The target was a bacterial acyltransferase, and the sequence used may represent a single domain of it.

Target sequence: MEETFIRGIFNRVLHLMARNCPGASTLRPFLHKLRGVKIYGNVFIGDDVYLENAHPDCIEIHDGAQIALRTNIIAHFRGTGKVIIGKNVWIGMSCNIASIPGQILNIGEGAVVGMGSTVTRDVPPFTFVMGSPAKPKYRVTIPMTLETSFEDWKNGLIPIKEE

The site lay in the helices and loops near the start of the target chain. It was largely hydrophobic, comprising Ile6, Phe10, Leu14, Met17, Leu27, Phe30, Leu31 and Leu34, together with the polar Thr4 and Arg7 and the loop residues Pro22, Gly23 and Thr26. The binder was a helical miniprotein of 75 residues that faced this surface with its first two helices.

Starting design: SEDREWLKEKLEMTLDAYKEVGDDDEAQRGYILLAIAIIALIHGLEAGKEAYEIVKNPNITKEEVVRRFRKYLNQ

Structure prediction before any mutation:
Amino acid sequence: MEETFIRGIFNRVLHLMARNCPGASTLRPFLHKLRGVKIYGNVFIGDDVYLENAHPDCIEIHDGAQIALRTNIIAHFRGTGKVIIGKNVWIGMSCNIASIPGQILNIGEGAVVGMGSTVTRDVPPFTFVMGSPAKPKYRVTIPMTLETSFEDWKNGLIPIKEE
Amino acid sequence: SEDREWLKEKLEMTLDAYKEVGDDDEAQRGYILLAIAIIALIHGLEAGKEAYEIVKNPNITKEEVVRRFRKYLNQ
């Protein structure tokens, strides 16, 4: 859908509100959904999370995903990229996740992106990546849902052997 | 206009969310203030002020707010 002046203002005002309002699992995700972000089911979006300003419809977030505070997700250049956050993905705080023009960047179901990571390539399902650039470190056998204890999750991590 | 109908769609989404939210008082306030803002965008500041006065009534129920706010979808 082509962006008009009114729709552009609506989108940007809602984005500012979503970055600063309470309701990480309620109001904040809803504000992004109104912006055009594709949100399915129940998600958690932390404080000051930035989701693609100009082309919100290029971001897809699936049920159970959790995005921690101050993470930036960019799905362009000039609206031709896309970022898909799979079911039960856990993205740590202060991450930078970006597609490039024409790229569909997939963060697979159950993946974990460690705090402070830079992600520009697909993350396989049930894989814990970290670093800048992010690299696989563990396989995830117990996805981090809102119901999952940290201890159970941690005990389910299996180190990936480098060869 | 297409933008007016698009905004009415956003208002309806907001009222549905308000109706469905449980005991989260801050989310409820957020949805209502958002609905009032959208009403003002569709129908002008006078309508927004009218909508705000509806929710200032301490005796009004959530259901009555939804019922009254849905009238703005039909104008």

All structures were predictions, and the changes in binding came from computational scoring of those predicted interfaces, not from measurement. Each variant was made from the best design so far and compared with it, and all replacements were in the binder.

## Variant 1: Ala17Met

Ala17Met left predicted binding essentially unchanged. Ala17, in the binder's first helix, rested against target Phe30, and methionine did the same without reaching a new partner. The position evidently had room for a longer nonpolar side chain but gained nothing from it, so alanine was retained.

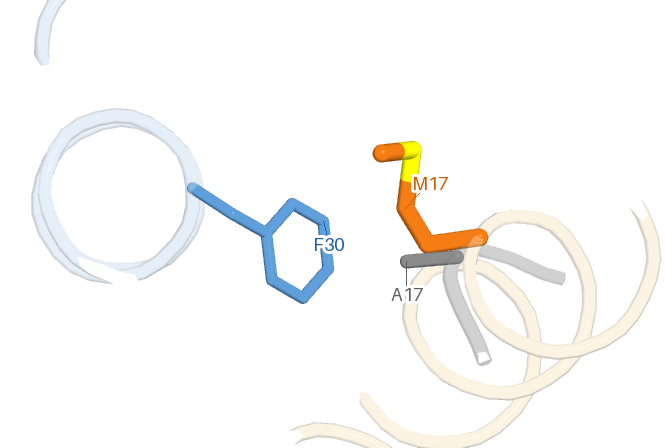
Binder Ala17Met beside target Phe30, with the old side chain in gray, the new one in orange and the target in blue. Each close-up shows one of several predicted models, with close polar atoms joined by dashes; some don't hold up in repeat predictions, and the text doesn't count them.

## Variant 2: Asp3Gln + Lys10Trp

Asp3Gln + Lys10Trp was predicted to weaken binding. In the first helix, Asp3 had touched and hydrogen-bonded to target Thr4 and formed a salt bridge with Arg7, while Lys10 had lain against target Phe10 and Leu34. The variant could not be placed reliably on the target. Lost charge pairing or the bulk of tryptophan could have been responsible, and neither replacement was kept.

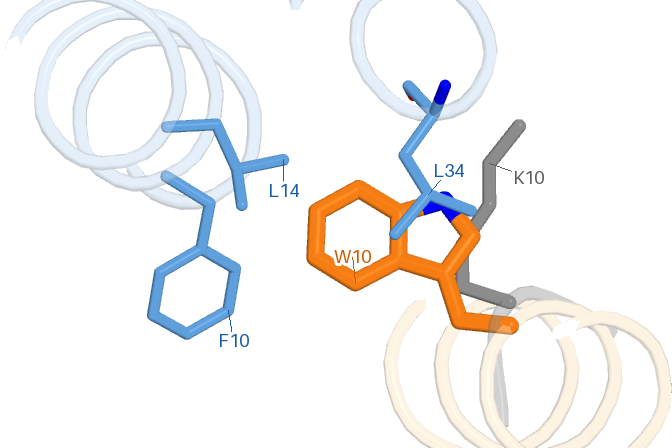
Binder Lys10Trp with target Phe10, Leu14 and Leu34.

## Variant 3: Tyr31Ile

With Tyr31Ile, the score was about the same. Tyr31, in the second helix, had hydrogen-bonded to the backbone of target Thr26 and packed against Leu27 and Phe30, whereas isoleucine met only Phe30. Elsewhere, binder Leu34 gained contact with target Leu14, and binder Met13 lost contact with Phe30. The hydrogen bond thus appeared dispensable when nonpolar packing remained. Tyrosine stayed in place.

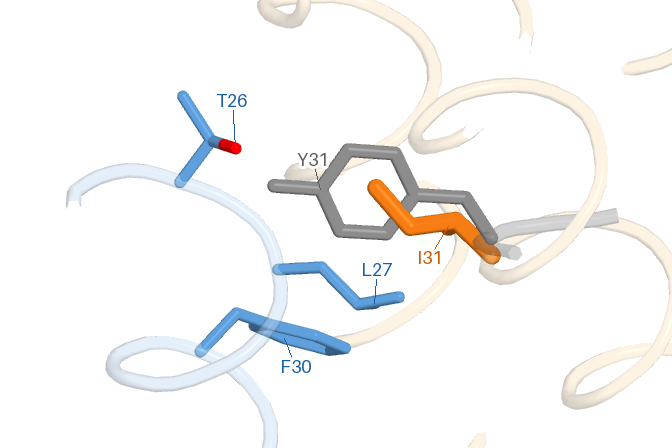
Binder Tyr31Ile with target Thr26, Leu27 and Phe30.

## Variant 4: Trp6Tyr + Leu34Tyr

The modelled interface deteriorated with Trp6Tyr + Leu34Tyr. Binder Trp6, in the first helix, had covered target Arg7 and Phe10, and binder Leu34, in the second, had contacted target Phe30 and Leu34. No dependable binding mode emerged. The pair shrank one aromatic surface and introduced a hydroxyl-bearing ring into a hydrophobic patch, but these effects could not be separated. Both replacements were dropped.

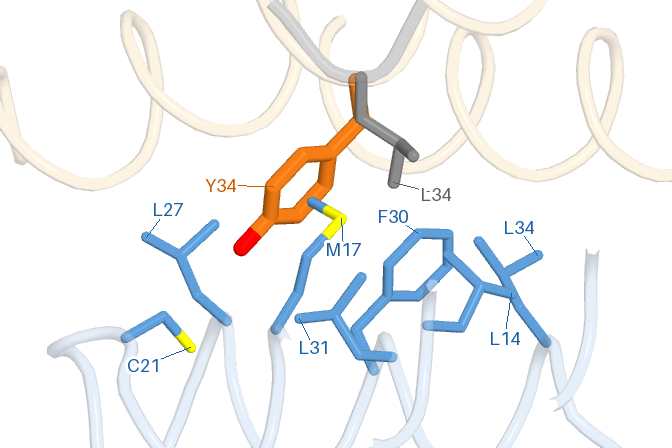
Binder Leu34Tyr with target Leu14, Met17, Cys21, Leu27, Phe30, Leu31 and Leu34.

## Variant 5: Tyr31Asp + Leu41Glu

Tyr31Asp + Leu41Glu was expected to reduce affinity sharply and was discarded. Both positions were in the second helix, where Tyr31 had engaged target Thr26, Leu27 and Phe30, and Leu41 had touched target Phe10. The variant's position on the target was uncertain. Carboxylates are costly to remove from water and probably suited these nonpolar surfaces poorly, although the share of each was unknown.

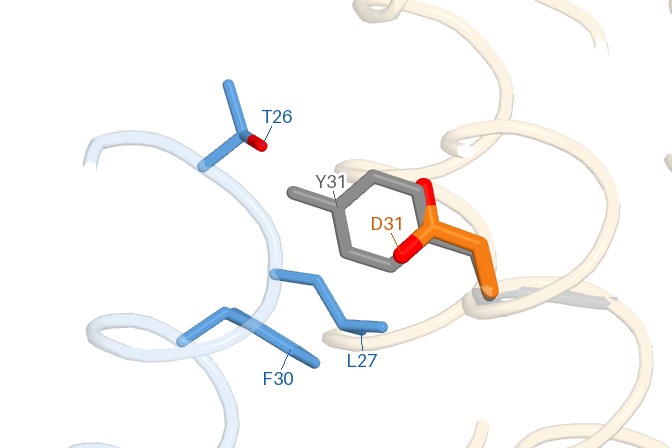
Binder Tyr31Asp, laid onto the earlier design's pose, with target Thr26, Leu27 and Phe30.

## Variant 6: Trp6Met

The Trp6Met variant was predicted to bind much more weakly, and no trustworthy complex was obtained. The indole of Trp6 had offered a broad, flat face to target Arg7 and Phe10, the kind of surface that suits both arginine and aromatic neighbors. A narrow, flexible methionine presumably could not supply it, despite being hydrophobic. Tryptophan was retained.

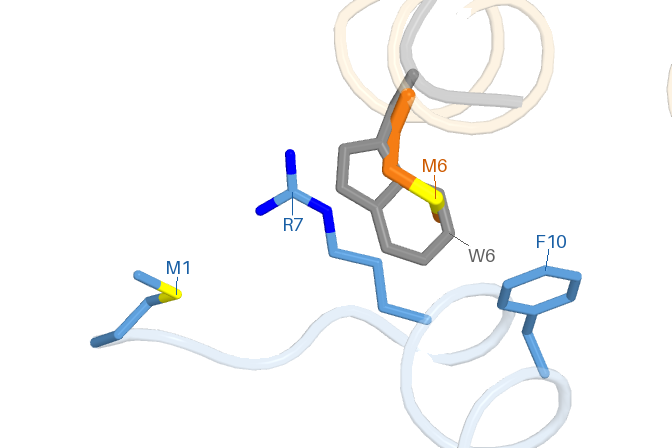
Binder Trp6Met with target Met1, Arg7 and Phe10.

## Variant 7: Thr14Tyr

Thr14Tyr was far inferior by the score and was not adopted. Thr14, in the binder's first helix, had sat against target Phe30. With tyrosine, the prediction did not settle on a convincing arrangement. A large ring in place of a compact side chain may have held the helix away from the target.

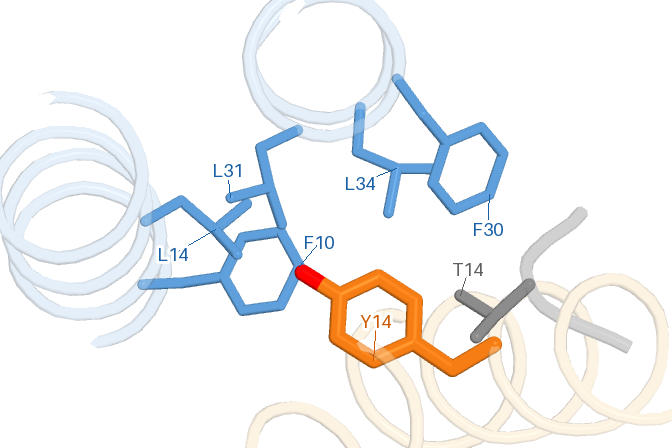
Binder Thr14Tyr with target Phe10, Leu14, Phe30, Leu31 and Leu34.

## Variant 8: Asp3Tyr

Asp3Tyr caused the modelled interface to deteriorate severely. Aspartate had both hydrogen-bonded to target Thr4 and paired with the positive charge of Arg7. Tyrosine, neutral and much larger, could not form that salt bridge, which plausibly explained why the binder lacked a well-defined placement. The replacement was set aside.

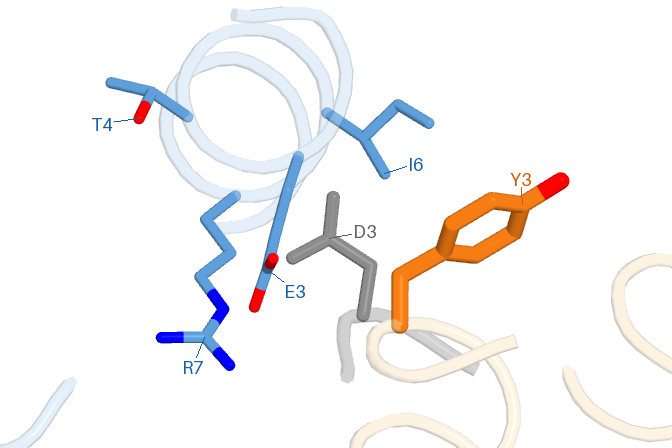
Binder Asp3Tyr with target Glu3, Thr4, Ile6 and Arg7.

## Variant 9: Asp3Ala

Asp3Ala was expected to reduce affinity, and its docking geometry was unreliable. Alanine favors helices and was unlikely to crowd anything, but its side chain could offer neither a hydrogen bond to target Thr4 nor a charge to Arg7. This suggested that the carboxylate itself mattered, so Asp3 remained.

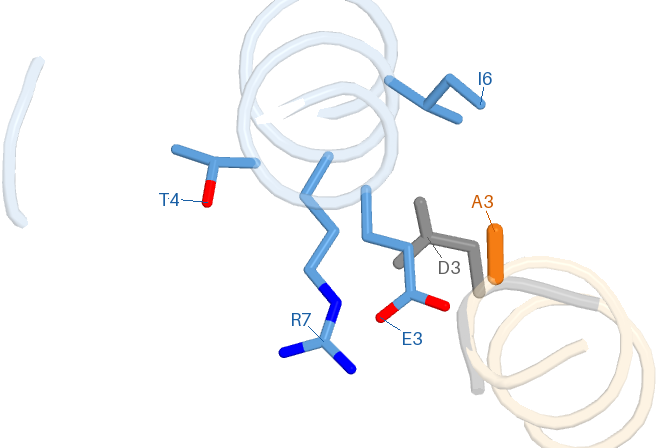
Binder Asp3Ala with target Glu3, Thr4, Ile6 and Arg7.

## Variant 10: Leu34Phe

Leu34Phe was predicted to weaken binding greatly and was not carried forward. The binder's leucine had fitted against target Phe30 and Leu34, whereas phenylalanine yielded no credible complex. Since the side chain remained hydrophobic, size or shape was the likelier problem. The earlier variant with tyrosine here was consistent with limited room for a ring.

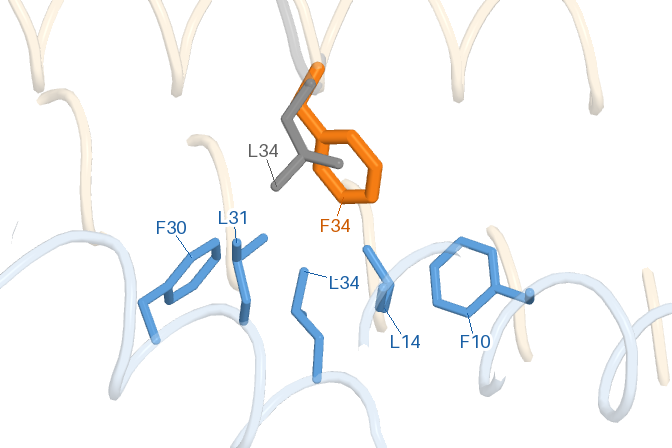
Binder Leu34Phe with target Phe10, Leu14, Phe30, Leu31 and Leu34.

## Variant 11: Leu41Val

Expected affinity was essentially unaffected by Leu41Val. Binder Leu41 had reached target Phe10, while the shorter valine made no persistent contact with the target. That contact seemed to contribute little, perhaps because binder Trp6, Leu7, Lys10 and Ile38 also surrounded the ring. The best design so far kept leucine.

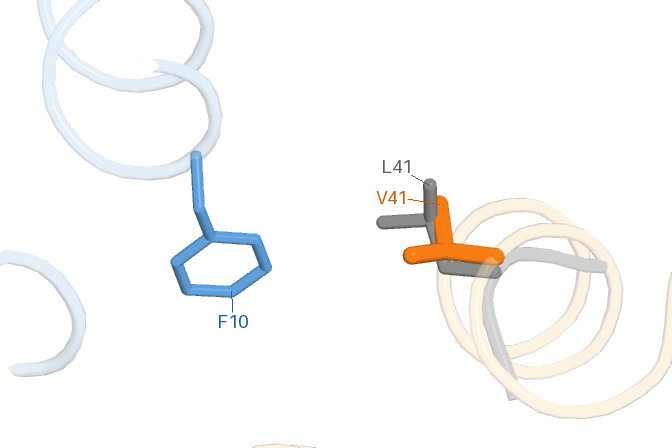
Binder Leu41Val beside target Phe10.

## Variant 12: Trp6Gln

With Trp6Gln, the binder was predicted to bind far more weakly and could not be positioned with confidence. Glutamine can form hydrogen bonds but lacks the aromatic face that tryptophan had laid against target Arg7 and Phe10. Together with the methionine result, this pointed to a need for the large ring, which was kept.

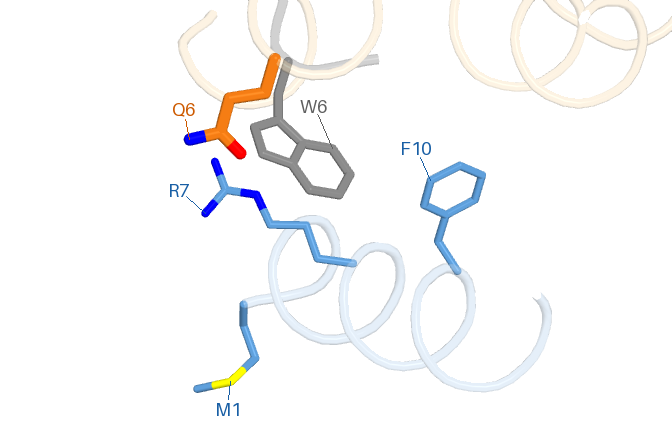
Binder Trp6Gln with target Met1, Arg7 and Phe10.

## Variant 13: Asp3Gln + Tyr31Arg

Asp3Gln + Tyr31Arg was markedly inferior by the score, and the mode of binding was unresolved. Glutamine removed the charge that had paired with target Arg7, while arginine put a charge where tyrosine had met target Leu27 and Phe30. Either could have been unfavorable, and neither was tested alone. The pair was discarded.

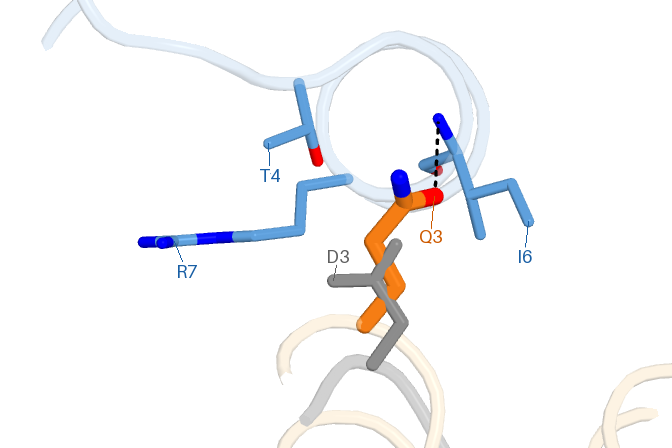
Binder Asp3Gln with target Thr4, Ile6 and Arg7.

## Variant 14: Asp3Leu

The modelled interface deteriorated with Asp3Leu, leaving no reliable bound arrangement. Leucine branches like aspartate but has no polar group for target Thr4 or Arg7. Every neutral side chain tried here had occurred in a lower-ranked variant, supporting a role for the salt bridge. Aspartate was again retained.

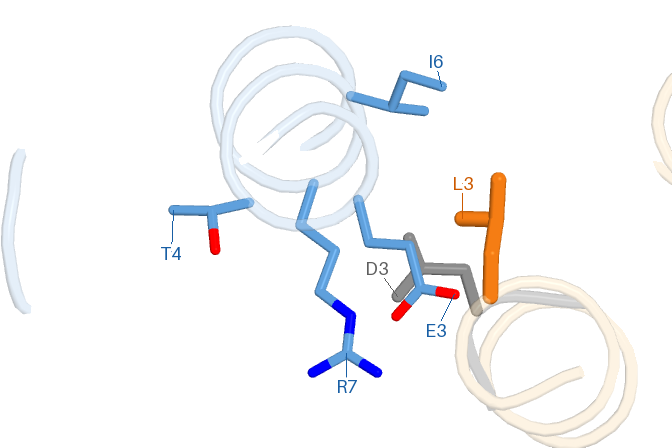
Binder Asp3Leu with target Glu3, Thr4, Ile6 and Arg7.

## Variant 15: Ala27Val

Ala27Val was predicted to strengthen binding greatly, and the variant became the best design so far. Ala27, in the binder's second helix, had only grazed target Thr26, whereas valine packed against Pro22 in the target's loop. Binder Val21 also came into contact with Thr26, although binder Leu34 lost touch with target Leu34. The added methyl groups probably filled space beside the proline ring and seated the binder more closely against the loop.

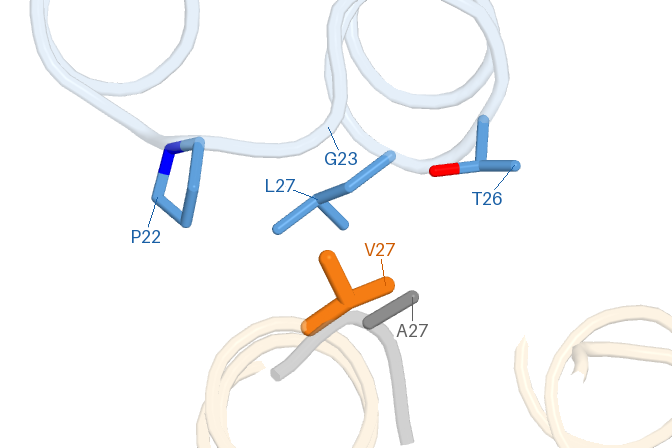
Binder Ala27Val with target Pro22, Gly23, Thr26 and Leu27.

## Variant 16: Leu7Phe + Asn74Gln

Added to the Val27 design, Leu7Phe + Asn74Gln was expected to enhance affinity, and both replacements were carried forward. In the first helix, Leu7 had touched only target Phe10, while phenylalanine also reached Ile6. Binder Leu41 regained contact with Phe10 as well. Position 74, in the fourth helix, had no lasting target contact before or after. Wider hydrophobic coverage by Phe7 was a plausible explanation, but no variant isolated it.

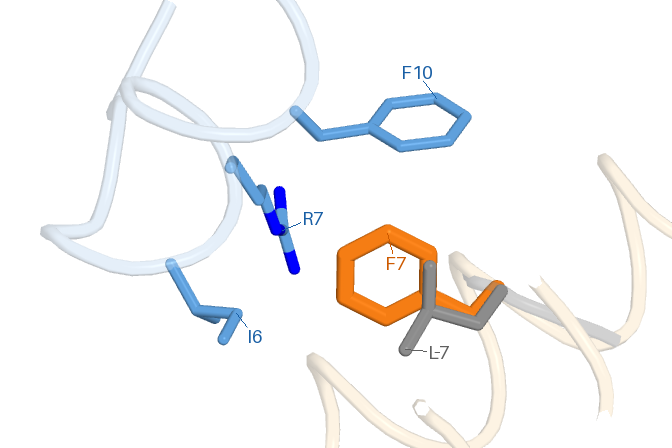
Binder Leu7Phe with target Ile6, Arg7 and Phe10.

## Variant 17: Leu34Val

The modelled interface improved with Leu34Val, which joined the best design so far. In the preceding design, binder Leu34 had contacted target Phe30 and Leu31. Valine instead met target Met17, and binder Met13 lost its contact with Phe30. These shifts did not by themselves explain the gain. A smaller side chain may have eased crowding, in keeping with the earlier results for aromatic residues here.

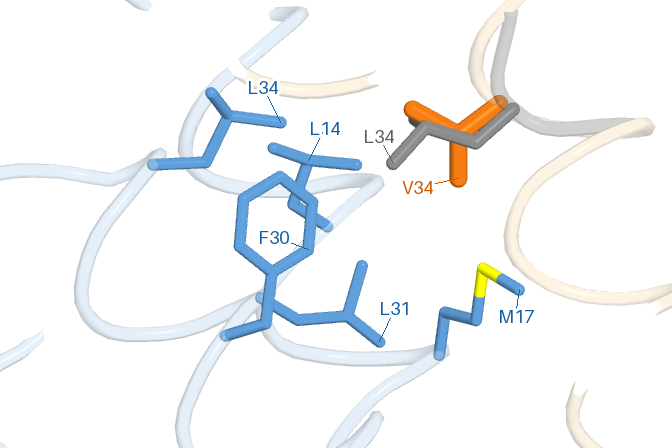
Binder Leu34Val with target Leu14, Met17, Phe30, Leu31 and Leu34.

## Variant 18: Ile38Val

Ile38Val made no appreciable difference to predicted binding. Both side chains, in the binder's second helix, lay against target Phe10, suggesting that the extra carbon of isoleucine was not needed for this contact. Ile38 was left in place.

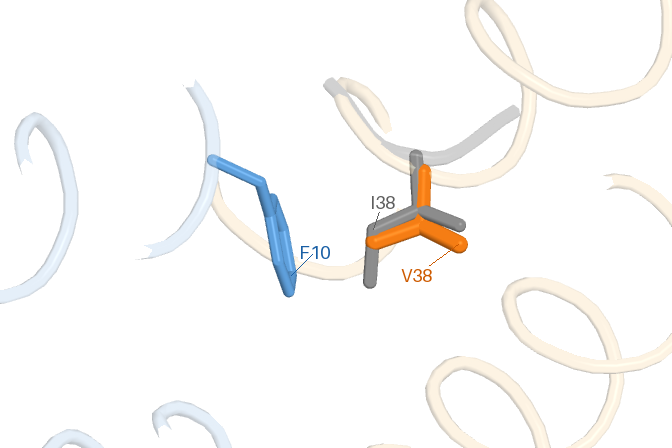
Binder Ile38Val beside target Phe10.

## The resulting design

The best design overall was variant 17, which carried Leu7Phe + Ala27Val + Leu34Val + Asn74Gln. It was predicted to bind much more tightly than the starting design, and its interface was modelled with confidence.

Final design: SEDREWFKEKLEMTLDAYKEVGDDDEVQRGYILVAIAIIALIHGLEAGKEAYEIVKNPNITKEEVVRRFRKYLQQ

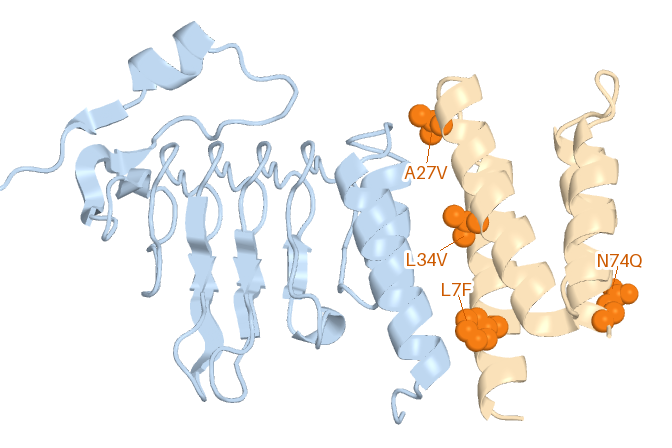
The whole final complex, with the target in pale blue, the binder in pale orange and the side chains that differ from the start as orange spheres.

## What the predictions favored

At the target's Thr4 and Arg7, the predictions favored aspartate at binder position 3, supplying a hydrogen bond and a salt bridge, and the broad ring of Trp6 across Arg7 and Phe10. The backbone of binder Glu2 also hydrogen-bonded to Arg7. Target Phe10 was further enclosed by binder Phe7, Lys10, Ile38 and Leu41. Phenylalanine at 7 extended the packing to Ile6, although it was tested only alongside Gln74, and valine was tolerated at either 38 or 41.

Across the rest of the hydrophobic surface, fit appeared to matter more than bulk. Compact Thr14 suited target Phe30, and valine at binder position 34 suited the area by Met17. Position 17 accepted alanine or methionine, and position 31 tyrosine or isoleucine. At the target's loop, the largest predicted gain came from binder Val27 against Pro22, with binder Val21 and Asp23 engaging Thr26 in the final model.

The predictions argued against neutral residues at binder position 3, smaller nonaromatic residues at 6, and aromatic rings at 14 or 34. Charges at 31 or 41 and tryptophan at 10 also appeared best avoided, though that evidence came only from paired replacements.